# Fitting a nanobody to a cold-shock protein

How can a binder grip a surface that mixes small side chains with charged ones? The site on this cold-shock protein from Acidimicrobiales consists of β-strands and adjoining loops, where valines, threonines and glycines lie among acids and arginines. Covering it displaces water, so buried polar groups need new partners.

Target sequence: METDALLDGVVTSWDDPRGLGEITAADGRTFALQCTDLADGSRTTEAGAAVTFGVRPGHRGRWQAVAVTRR

Starting nanobody (VHH): QVQLVETGGGLVQTGGSLRLSCKASGRTSGRYDNGWFRQAPGKERDFVAKINWSGSSTTYADSVKGRFTISRDNASNMVYLLMNNLKPEDTAVYYCAAWEYDSDGSGYQTTSTYWGQGTQVTVSS

A model of the two together, with the target as the first chain:
């Protein structure tokens, strides 16, 4: 039985007008970030924010961050 | 293949400064973001800083913000981490990283990630 694990990372890019960005995990992997996946519903964040997040398959075979929560 | 080599580590007193250097070789025509991570004994690797390909955008972990500065010189293929006001908690092996992005400008689609071998920084109390 597998369980989903949350990852720790930092928002390393954020384009507020487009609601798009990037999270970089501690192991160096990068994940797409959309404003709609911010768990607090605010639809905004900033570069430098420390976060925990889950992952799911995204566009073009990339993993996408989900349930992104400020740490 | 991109190769990264860190230098500049060493032993320094609390409150002191060091500048780490990372020389990149073997780069292709793609865009490369660069960064630094660190790993203290018994701890997981941790993000320190990242700079985008043009140098126009930088990001820092909260624990180093205001004390550390990442910079790059694309003409010499160098990336730097200036570390000021060092604390014992900064003791770690520091790793240079590079993220290659495809040249079509999509921005969020990493094609490869490269790591250096690391350089030790030890901050004495």
């Amino acid at each position: 039985m597998e369980t989903d694990a949350l990852l720790d990372g930092v928002v390393t890019s954020w384009d507020d007008p487009r609601g798009l960005g990037e999270i970089t995990a501690a192991d160096g992997r990068t994940f797409a970030l959309q404003c709609t996946d911010l768990a607090d519903g605010s639809r905004t964040t900033e570069a430098g924010a420390a976060v925990t997040f889950g992952v799911r398959p995204g566009h073009r075979g990339r993993w996408q961050a989900v349930a992104v929560t400020r740490r | 293949q991109v190769q990264l080599v860190e230098t500049g580590g060493g032993l320094v007193q609390t409150g002191g400064s060091l500048r780490l250097s990372c020389k990149a070789s073997g780069r292709t025509s793609g865009r490369y973001d660069n960064g630094w991570f660190r790993q203290a004994p018994g701890k997981e690797r941790d993000f320190v800083a990242k700079i985008n390909w043009s140098g126009s955008s930088t990001t820092y972990a909260d624990s180093v913000k205001g004390r550390f500065t990442i910079s790059r010189d694309n003409a010499s293929n160098m990336v730097y981490l200036l570390m000021n006001n060092l604390k014992p908690e900064d003791t770690a092996v520091y790793y240079c990283a590079a993220w290659e992005y495809d040249s079509d400008g999509s921005g969020y689609q990493t094609t490869s990630t490269y790591w250096g071998q690391g350089t030790q920084v030890t901050v004495s109390s």

All structures and binding outcomes here come from computation, and none has been measured. Residues are numbered sequentially along each chain, without an antibody numbering scheme. Every mutation is in the binder, and each step is compared with the parent, the best design so far.

## Step 1

What does Thr59Gln do in CDR2?

Prediction: The variant binds far more weakly. Thr59 lies against target Thr12 and hydrogen-bonds to its backbone. Glutamine may be too long to keep that arrangement, but no reliable pose emerges to confirm this.

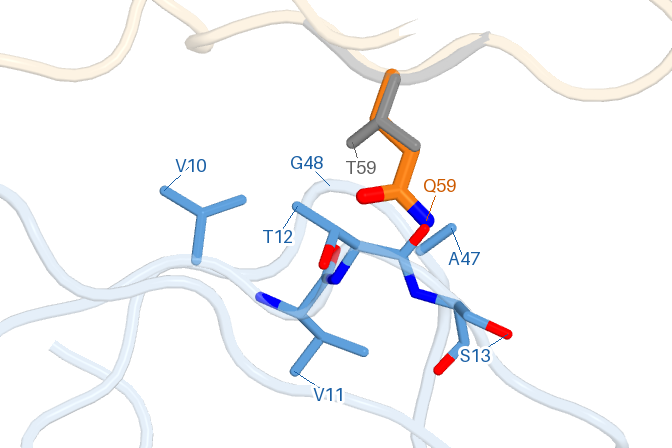
Thr59Gln overlaid on the parent's pose near target Thr12, with the old side chain gray, the new one orange and target residues blue. The close-ups each come from a single predicted structure, whose polar contacts are dashed; the text goes by what most predictions agree on, which may be fewer bonds.

## Step 2

How does Ser57Thr/Asp104Tyr/Gln109Tyr/Thr110Tyr, spanning CDR2 and CDR3, fare?

Prediction: Computed binding drops steeply, and the docking becomes uncertain. In the parent, Gln109 hydrogen-bonds to target Arg60 and rests against Arg62, Thr110 grazes target Thr30, and the other two make no lasting contact. Adjacent tyrosines could crowd the interface, though no single mutation can be blamed.

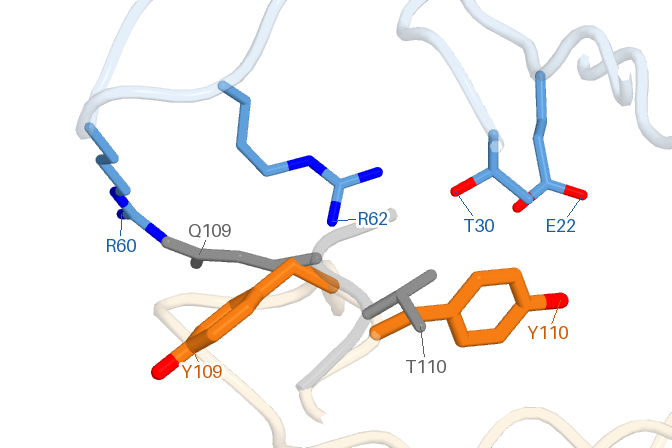
Gln109Tyr and Thr110Tyr overlaid near target Glu22, Thr30, Arg60 and Arg62.

## Step 3

What follows from Trp99Phe/Gln109Tyr/Thr111Ile/Ser112Thr in CDR3?

Prediction: The set is very harmful, leaving no dependable pose. Trp99 covers target Thr30 and hydrogen-bonds to the Gly28 backbone, a bond phenylalanine's ring cannot make. Gln109 is also replaced, so the cause is ambiguous. Thr111 and Ser112 have no stable contacts to lose.

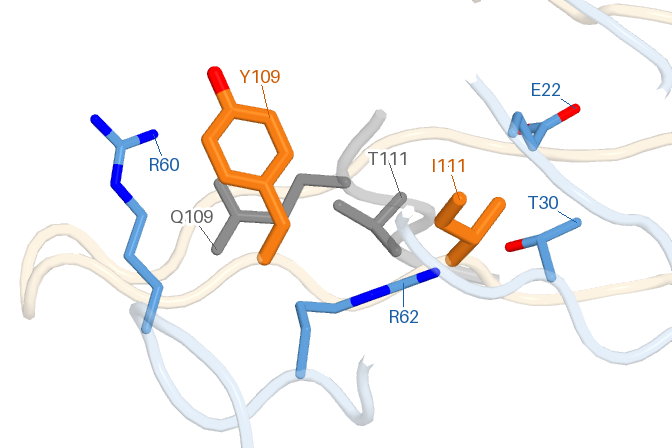
Gln109Tyr and Thr111Ile overlaid near target Thr30, Arg60 and Arg62.

## Step 4

What happens with Thr113Val in CDR3?

Prediction: Affinity increases, and this variant becomes the parent. Thr113 skims target Gly28, while valine lightly meets both Asp27 and Gly28. Trading a hydroxyl for a methyl may make this spot easier to shield from water, but such faint contacts explain little.

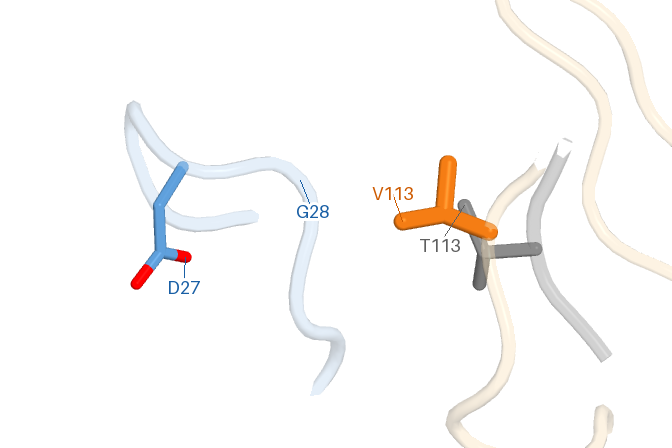
Thr113Val beside target Asp27 and Gly28.

## Step 5

What does the same exchange do at another CDR3 position, Thr110Val?

Prediction: It scores far below the parent. Thr110 only brushes target Thr30, and the valine variant cannot be placed with confidence. The contacts do not explain so large a loss.

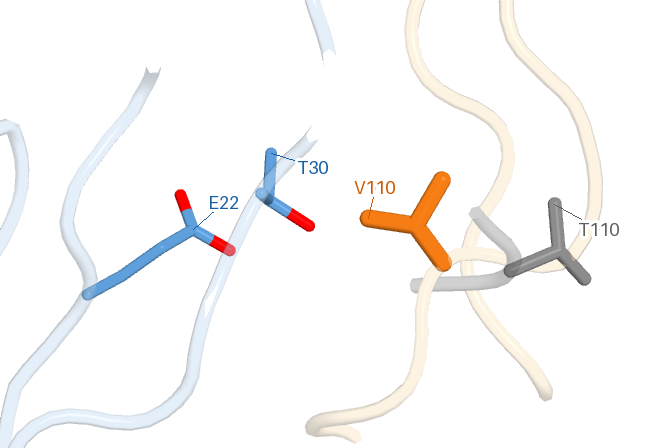
Thr110Val near target Glu22 and Thr30.

## Step 6

And its neighbor, Thr111Val?

Prediction: Binding is much weaker. Neither side chain holds a contact with the target, yet the binder shifts and its framework Trp115 leaves target Asp27. An indirect effect on CDR3's shape is plausible.

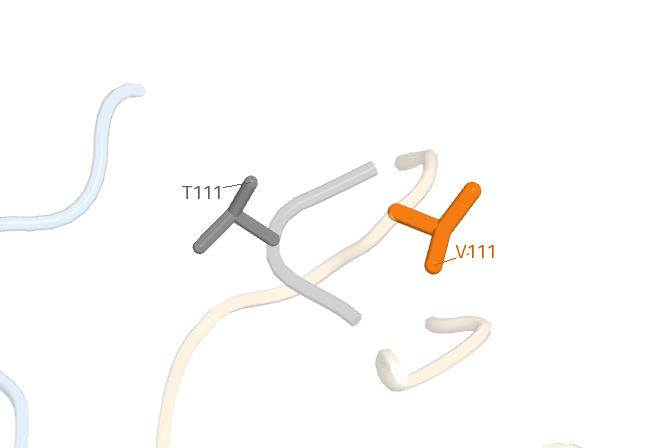
Thr111Val with the parent overlaid on the new pose, and no target residue close enough to draw.

## Step 7

What is the effect of Lys50Phe/Thr59Ser/Tyr108Val/Thr111Lys across CDR2 and CDR3?

Prediction: Affinity decreases sharply, with no trustworthy pose. Lys50 touches target Thr12, forms a salt bridge with Glu22 and hydrogen-bonds to Thr24, and phenylalanine can supply neither polar interaction. That is a likely cost, but it is confounded by changes to Thr59, to Tyr108, which skims target Arg62, and to the noncontacting Thr111.

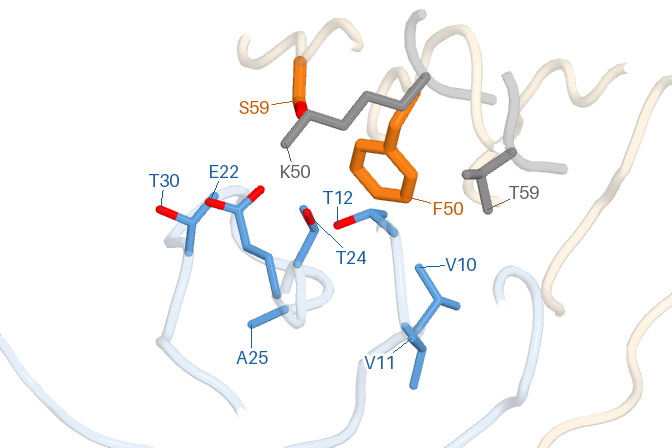
Lys50Phe and Thr59Ser near target Thr12, Glu22 and Thr24.

## Step 8

How does Asp102Gly in CDR3 affect binding?

Prediction: It is strongly harmful, and the pose is unresolved. Asp102 has no persistent target contact to explain this. Glycine's flexibility might loosen the loop.

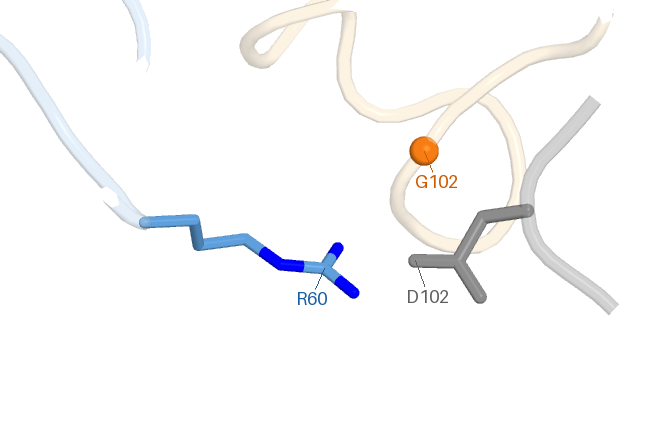
Asp102Gly overlaid near target Arg60.

## Step 9

What does a nonpolar residue do in CDR2, as in Thr59Leu?

Prediction: Computed binding goes down a long way. Leucine keeps the parent's contact with target Ala47 but loses both the packing and the backbone hydrogen bond at Thr12. The binder shifts, parting its Phe37 from target Ala26 and breaking its Lys50 bond to target Thr24. Thr59 may therefore help align the wider interface.

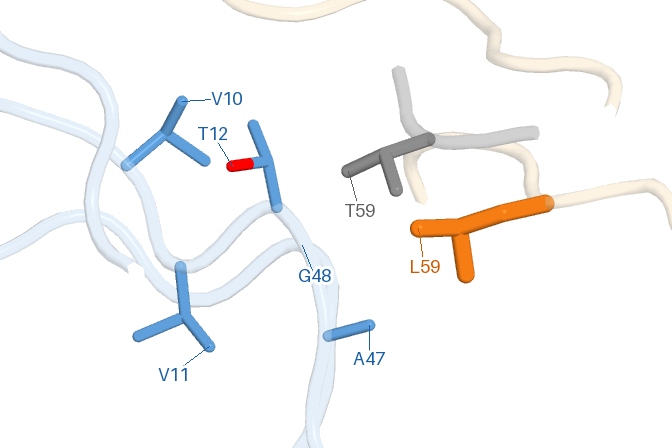
Thr59Leu near target Thr12 and Ala47.

## Step 10

How does Thr110Tyr in CDR3 fare alone?

Prediction: It binds more weakly. Where threonine just reaches target Thr30, tyrosine lies against it and hydrogen-bonds to Glu22. These additions do not explain the decline, a reminder that extra contacts need not mean a net gain.

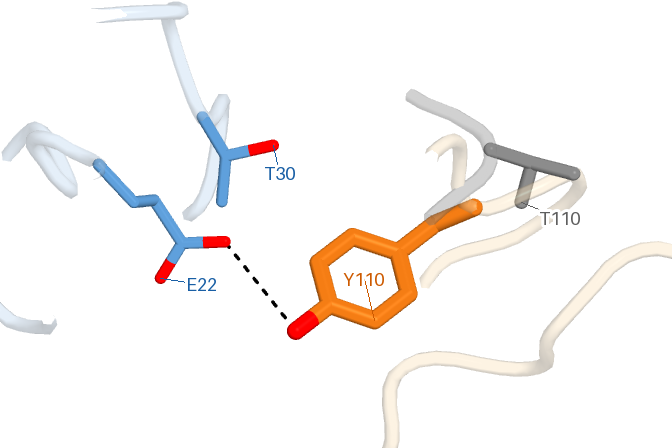
Thr110Tyr with target Glu22 and Thr30.

## Step 11

What about a short amide in CDR2, Thr59Asn?

Prediction: The variant scores well below the parent. Asparagine leaves target Thr12 and Ala47 to touch Ser13 and bond to the Trp14 backbone. In the shifted pose, binder Trp99 trades its bond to target Gly28 for one to Thr24, which binder Lys50 releases. Binder Tyr101 gains a bond to target Glu22, but the new arrangement apparently cannot repay the losses.

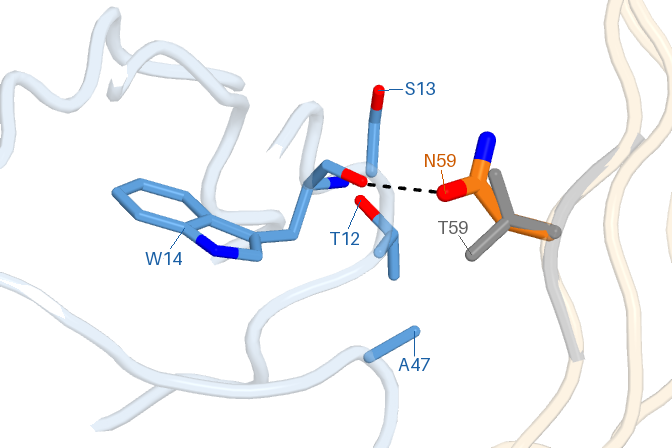
Thr59Asn near target Thr12, Ser13 and Trp14, with the parent overlaid on the new pose.

## Step 12

What results from Trp99Lys/Asp104Tyr/Ser106Tyr/Gln109Tyr in CDR3?

Prediction: Affinity falls heavily, and no clear binding mode remains. A flexible cation replaces the ring that meets target Gly28 and Thr30, which may be costly to bury. The tyrosines could also contribute, although in this parent Gln109 makes only glancing contacts and positions 104 and 106 make no steady ones.

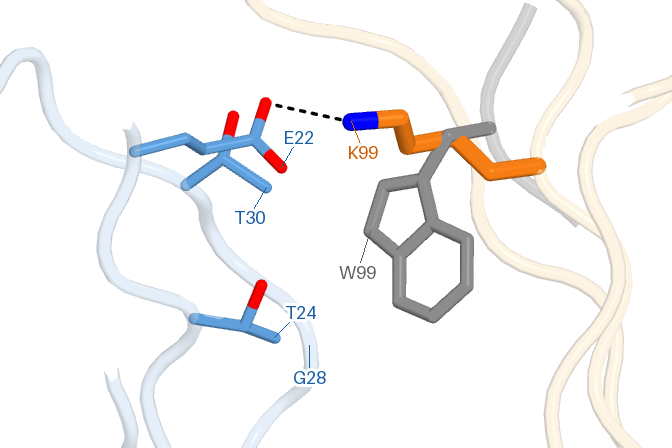
Trp99Lys near target Glu22, Gly28 and Thr30.

## Step 13

How does Lys50Asn/Thr59Trp/Ser106Gln/Gln109Ala, in CDR2 and CDR3, compare?

Prediction: Binding is far weaker, without a credible pose. Asparagine lacks the charge to pair with target Glu22, and tryptophan puts a large ring where threonine fits against target Thr12. These look costlier than changing the loosely engaged Ser106 and Gln109, but the effects cannot be separated.

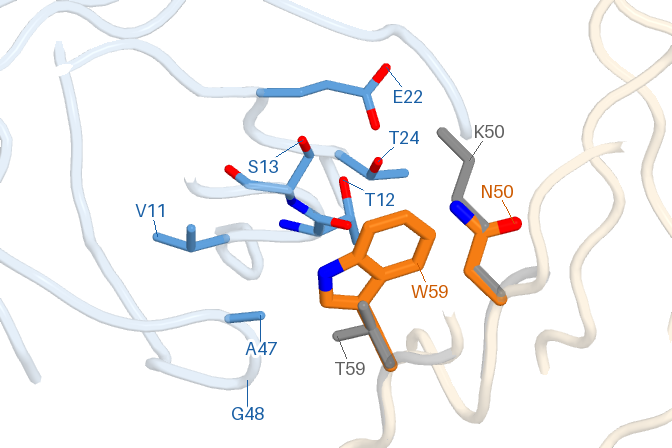
Lys50Asn and Thr59Trp overlaid near target Thr12, Glu22 and Thr24.

## Step 14

What does Trp99Ile do in CDR3?

Prediction: The mutation is very harmful. Isoleucine loses the hydrogen bond to target Gly28 and makes only faint contact with Gly28 and Thr30. The binder moves, and its Lys50 no longer bonds to target Thr24. Isoleucine seems to fill this space poorly in this loop.

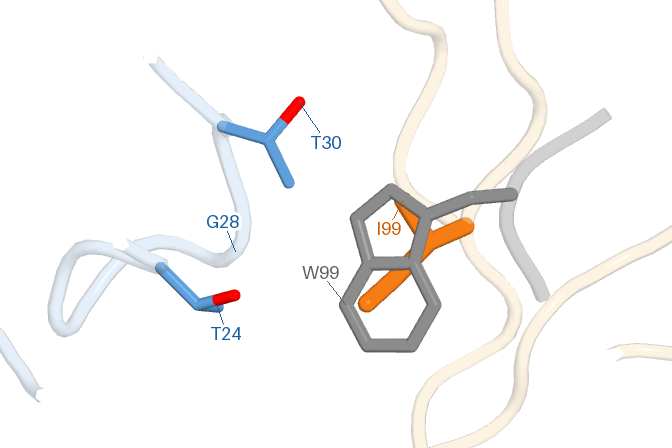
Trp99Ile near target Thr24, Gly28 and Thr30.

## Step 15

What comes of Trp99Leu/Asp104Tyr/Gly105Tyr/Thr110Val in CDR3?

Prediction: The variant binds more tightly, and all four mutations pass into the new parent. Leu99 rests against target Gly28 without tryptophan's hydrogen bond. Tyr105, where glycine made no contact, reaches target Arg60 and Gly61, while Tyr104 stays unengaged. Val110 nestles against target Arg29 and Thr30, and its backbone hydrogen-bonds to Thr30, including main chain to main chain.

In the framework, Asp46 gains a salt bridge to target Arg71 and Phe47 reaches target Thr24, though Asp62 approaches the like-charged target Glu46. Binder Thr59 loses target Ala47, and binder Trp115 loses target Gly28.

Thr110Val alone is predicted to be very harmful in step 5, so its effect evidently depends on its companions. Perhaps the smaller Leu99 lets the loop approach the strand, but no mutation can take sole credit.

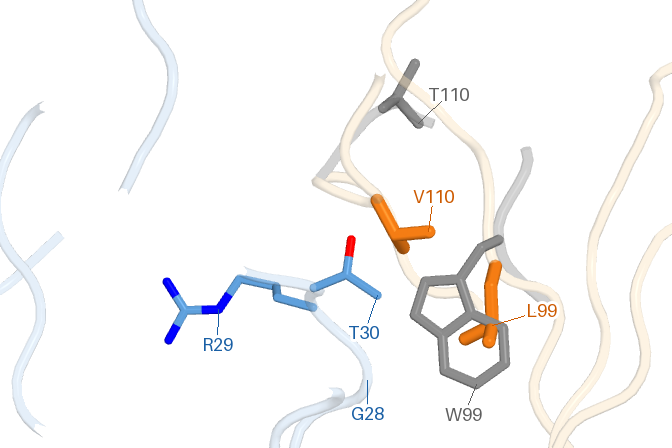
Trp99Leu and Thr110Val near target Gly28, Arg29 and Thr30, with the parent overlaid on the new pose.

## Step 16

What does adding a charge to CDR3 with Ser103Asp do?

Prediction: It is harmless, scoring about level with the parent, and is not kept. Neither residue holds onto the target, consistent with a position facing solvent.

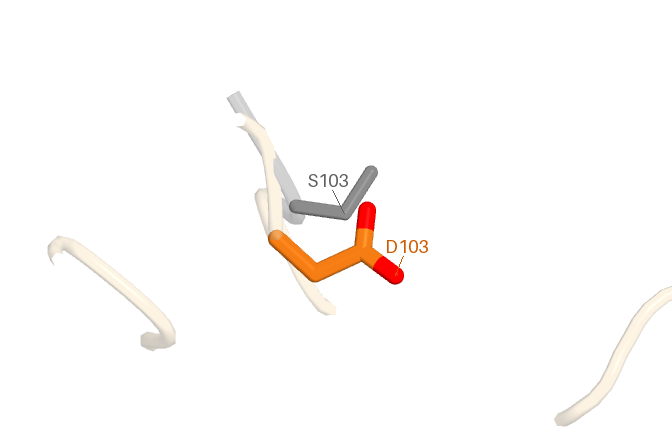
Ser103Asp, with no target residue close enough to draw.

## Step 17

How does Leu99Trp/Tyr104Asp/Val110Thr/Val113Ile fare in CDR3?

Prediction: Computed binding goes down. Trp99 regains its bond to target Gly28, Asp104 makes no contact, and Ile113 meets target Arg29 in place of Gly28. Thr110 loses the backbone bonds to target Thr30, and the framework salt bridge to target Arg71 disappears, while binder Tyr101 gains a bond to target Glu22. Tyr105 is still present, so it seems insufficient alone, though Ile113 clouds the comparison.

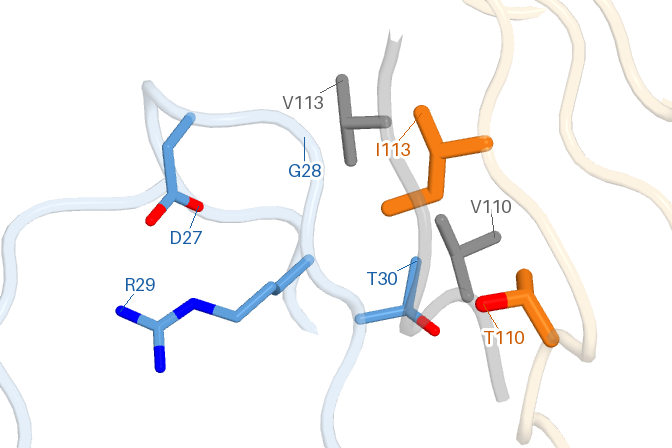
Val110Thr and Val113Ile near target Gly28, Arg29 and Thr30.

## Step 18

What happens with Thr59Leu/Tyr101Met/Tyr105Gly/Gln109Gly in CDR2 and CDR3?

Prediction: Affinity decreases greatly, and the binder has no well-defined placement. The set removes side chains that engage target Thr12 (Thr59), Arg60 and Gly61 (Tyr105), Arg62 and Trp63 (Gln109) and, marginally, Glu22 (Tyr101). Step 9 makes Thr59Leu a suspect, but the other losses may matter too.

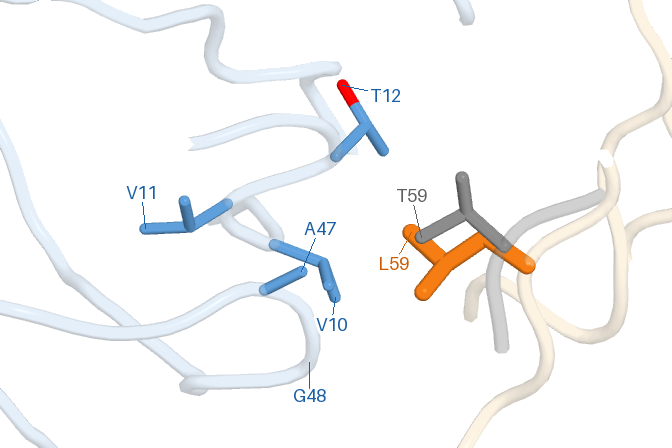
Thr59Leu near target Val10, Thr12 and Ala47.

## What this target wants from a binder

The best design comes from step 15 and carries Trp99Leu/Asp104Tyr/Gly105Tyr/Thr110Val/Thr113Val. It is predicted to bind far more tightly than the start, with moderate confidence in the modelled interface.

Final sequence: QVQLVETGGGLVQTGGSLRLSCKASGRTSGRYDNGWFRQAPGKERDFVAKINWSGSSTTYADSVKGRFTISRDNASNMVYLLMNNLKPEDTAVYYCAALEYDSYYSGYQVTSVYWGQGTQVTVSS

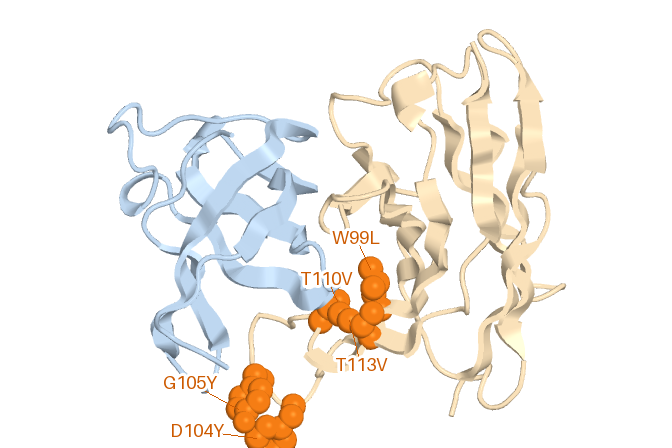
The final complex, with the target pale blue, the binder pale orange and the mutated side chains as orange spheres.

In CDR2, the predictions favor threonine at 59, whose small hydroxyl-bearing side chain meets the backbone of target Thr12. They also support lysine at 50 for target Glu22 and Thr24, although it is never changed alone. Framework Phe37 and Phe47 cover the neighboring strands, and Asp46 pairs with target Arg71.

In CDR3, they favor valine at 113 over target Gly28, and Leu99, Tyr104, Tyr105 and Val110 as a set. That set brings the binder's backbone against target Thr30 and an aromatic ring to Arg60, with binder Gln109 reaching target Arg62 and Trp63.

They disfavor glutamine, leucine or asparagine at 59, and the lone changes to isoleucine at 99 or to valine or tyrosine at 110. Position 103 tolerates an acid, but residues without target contacts are not automatically free to change: glycine at 102 and valine at 111 both sharply weaken predicted binding.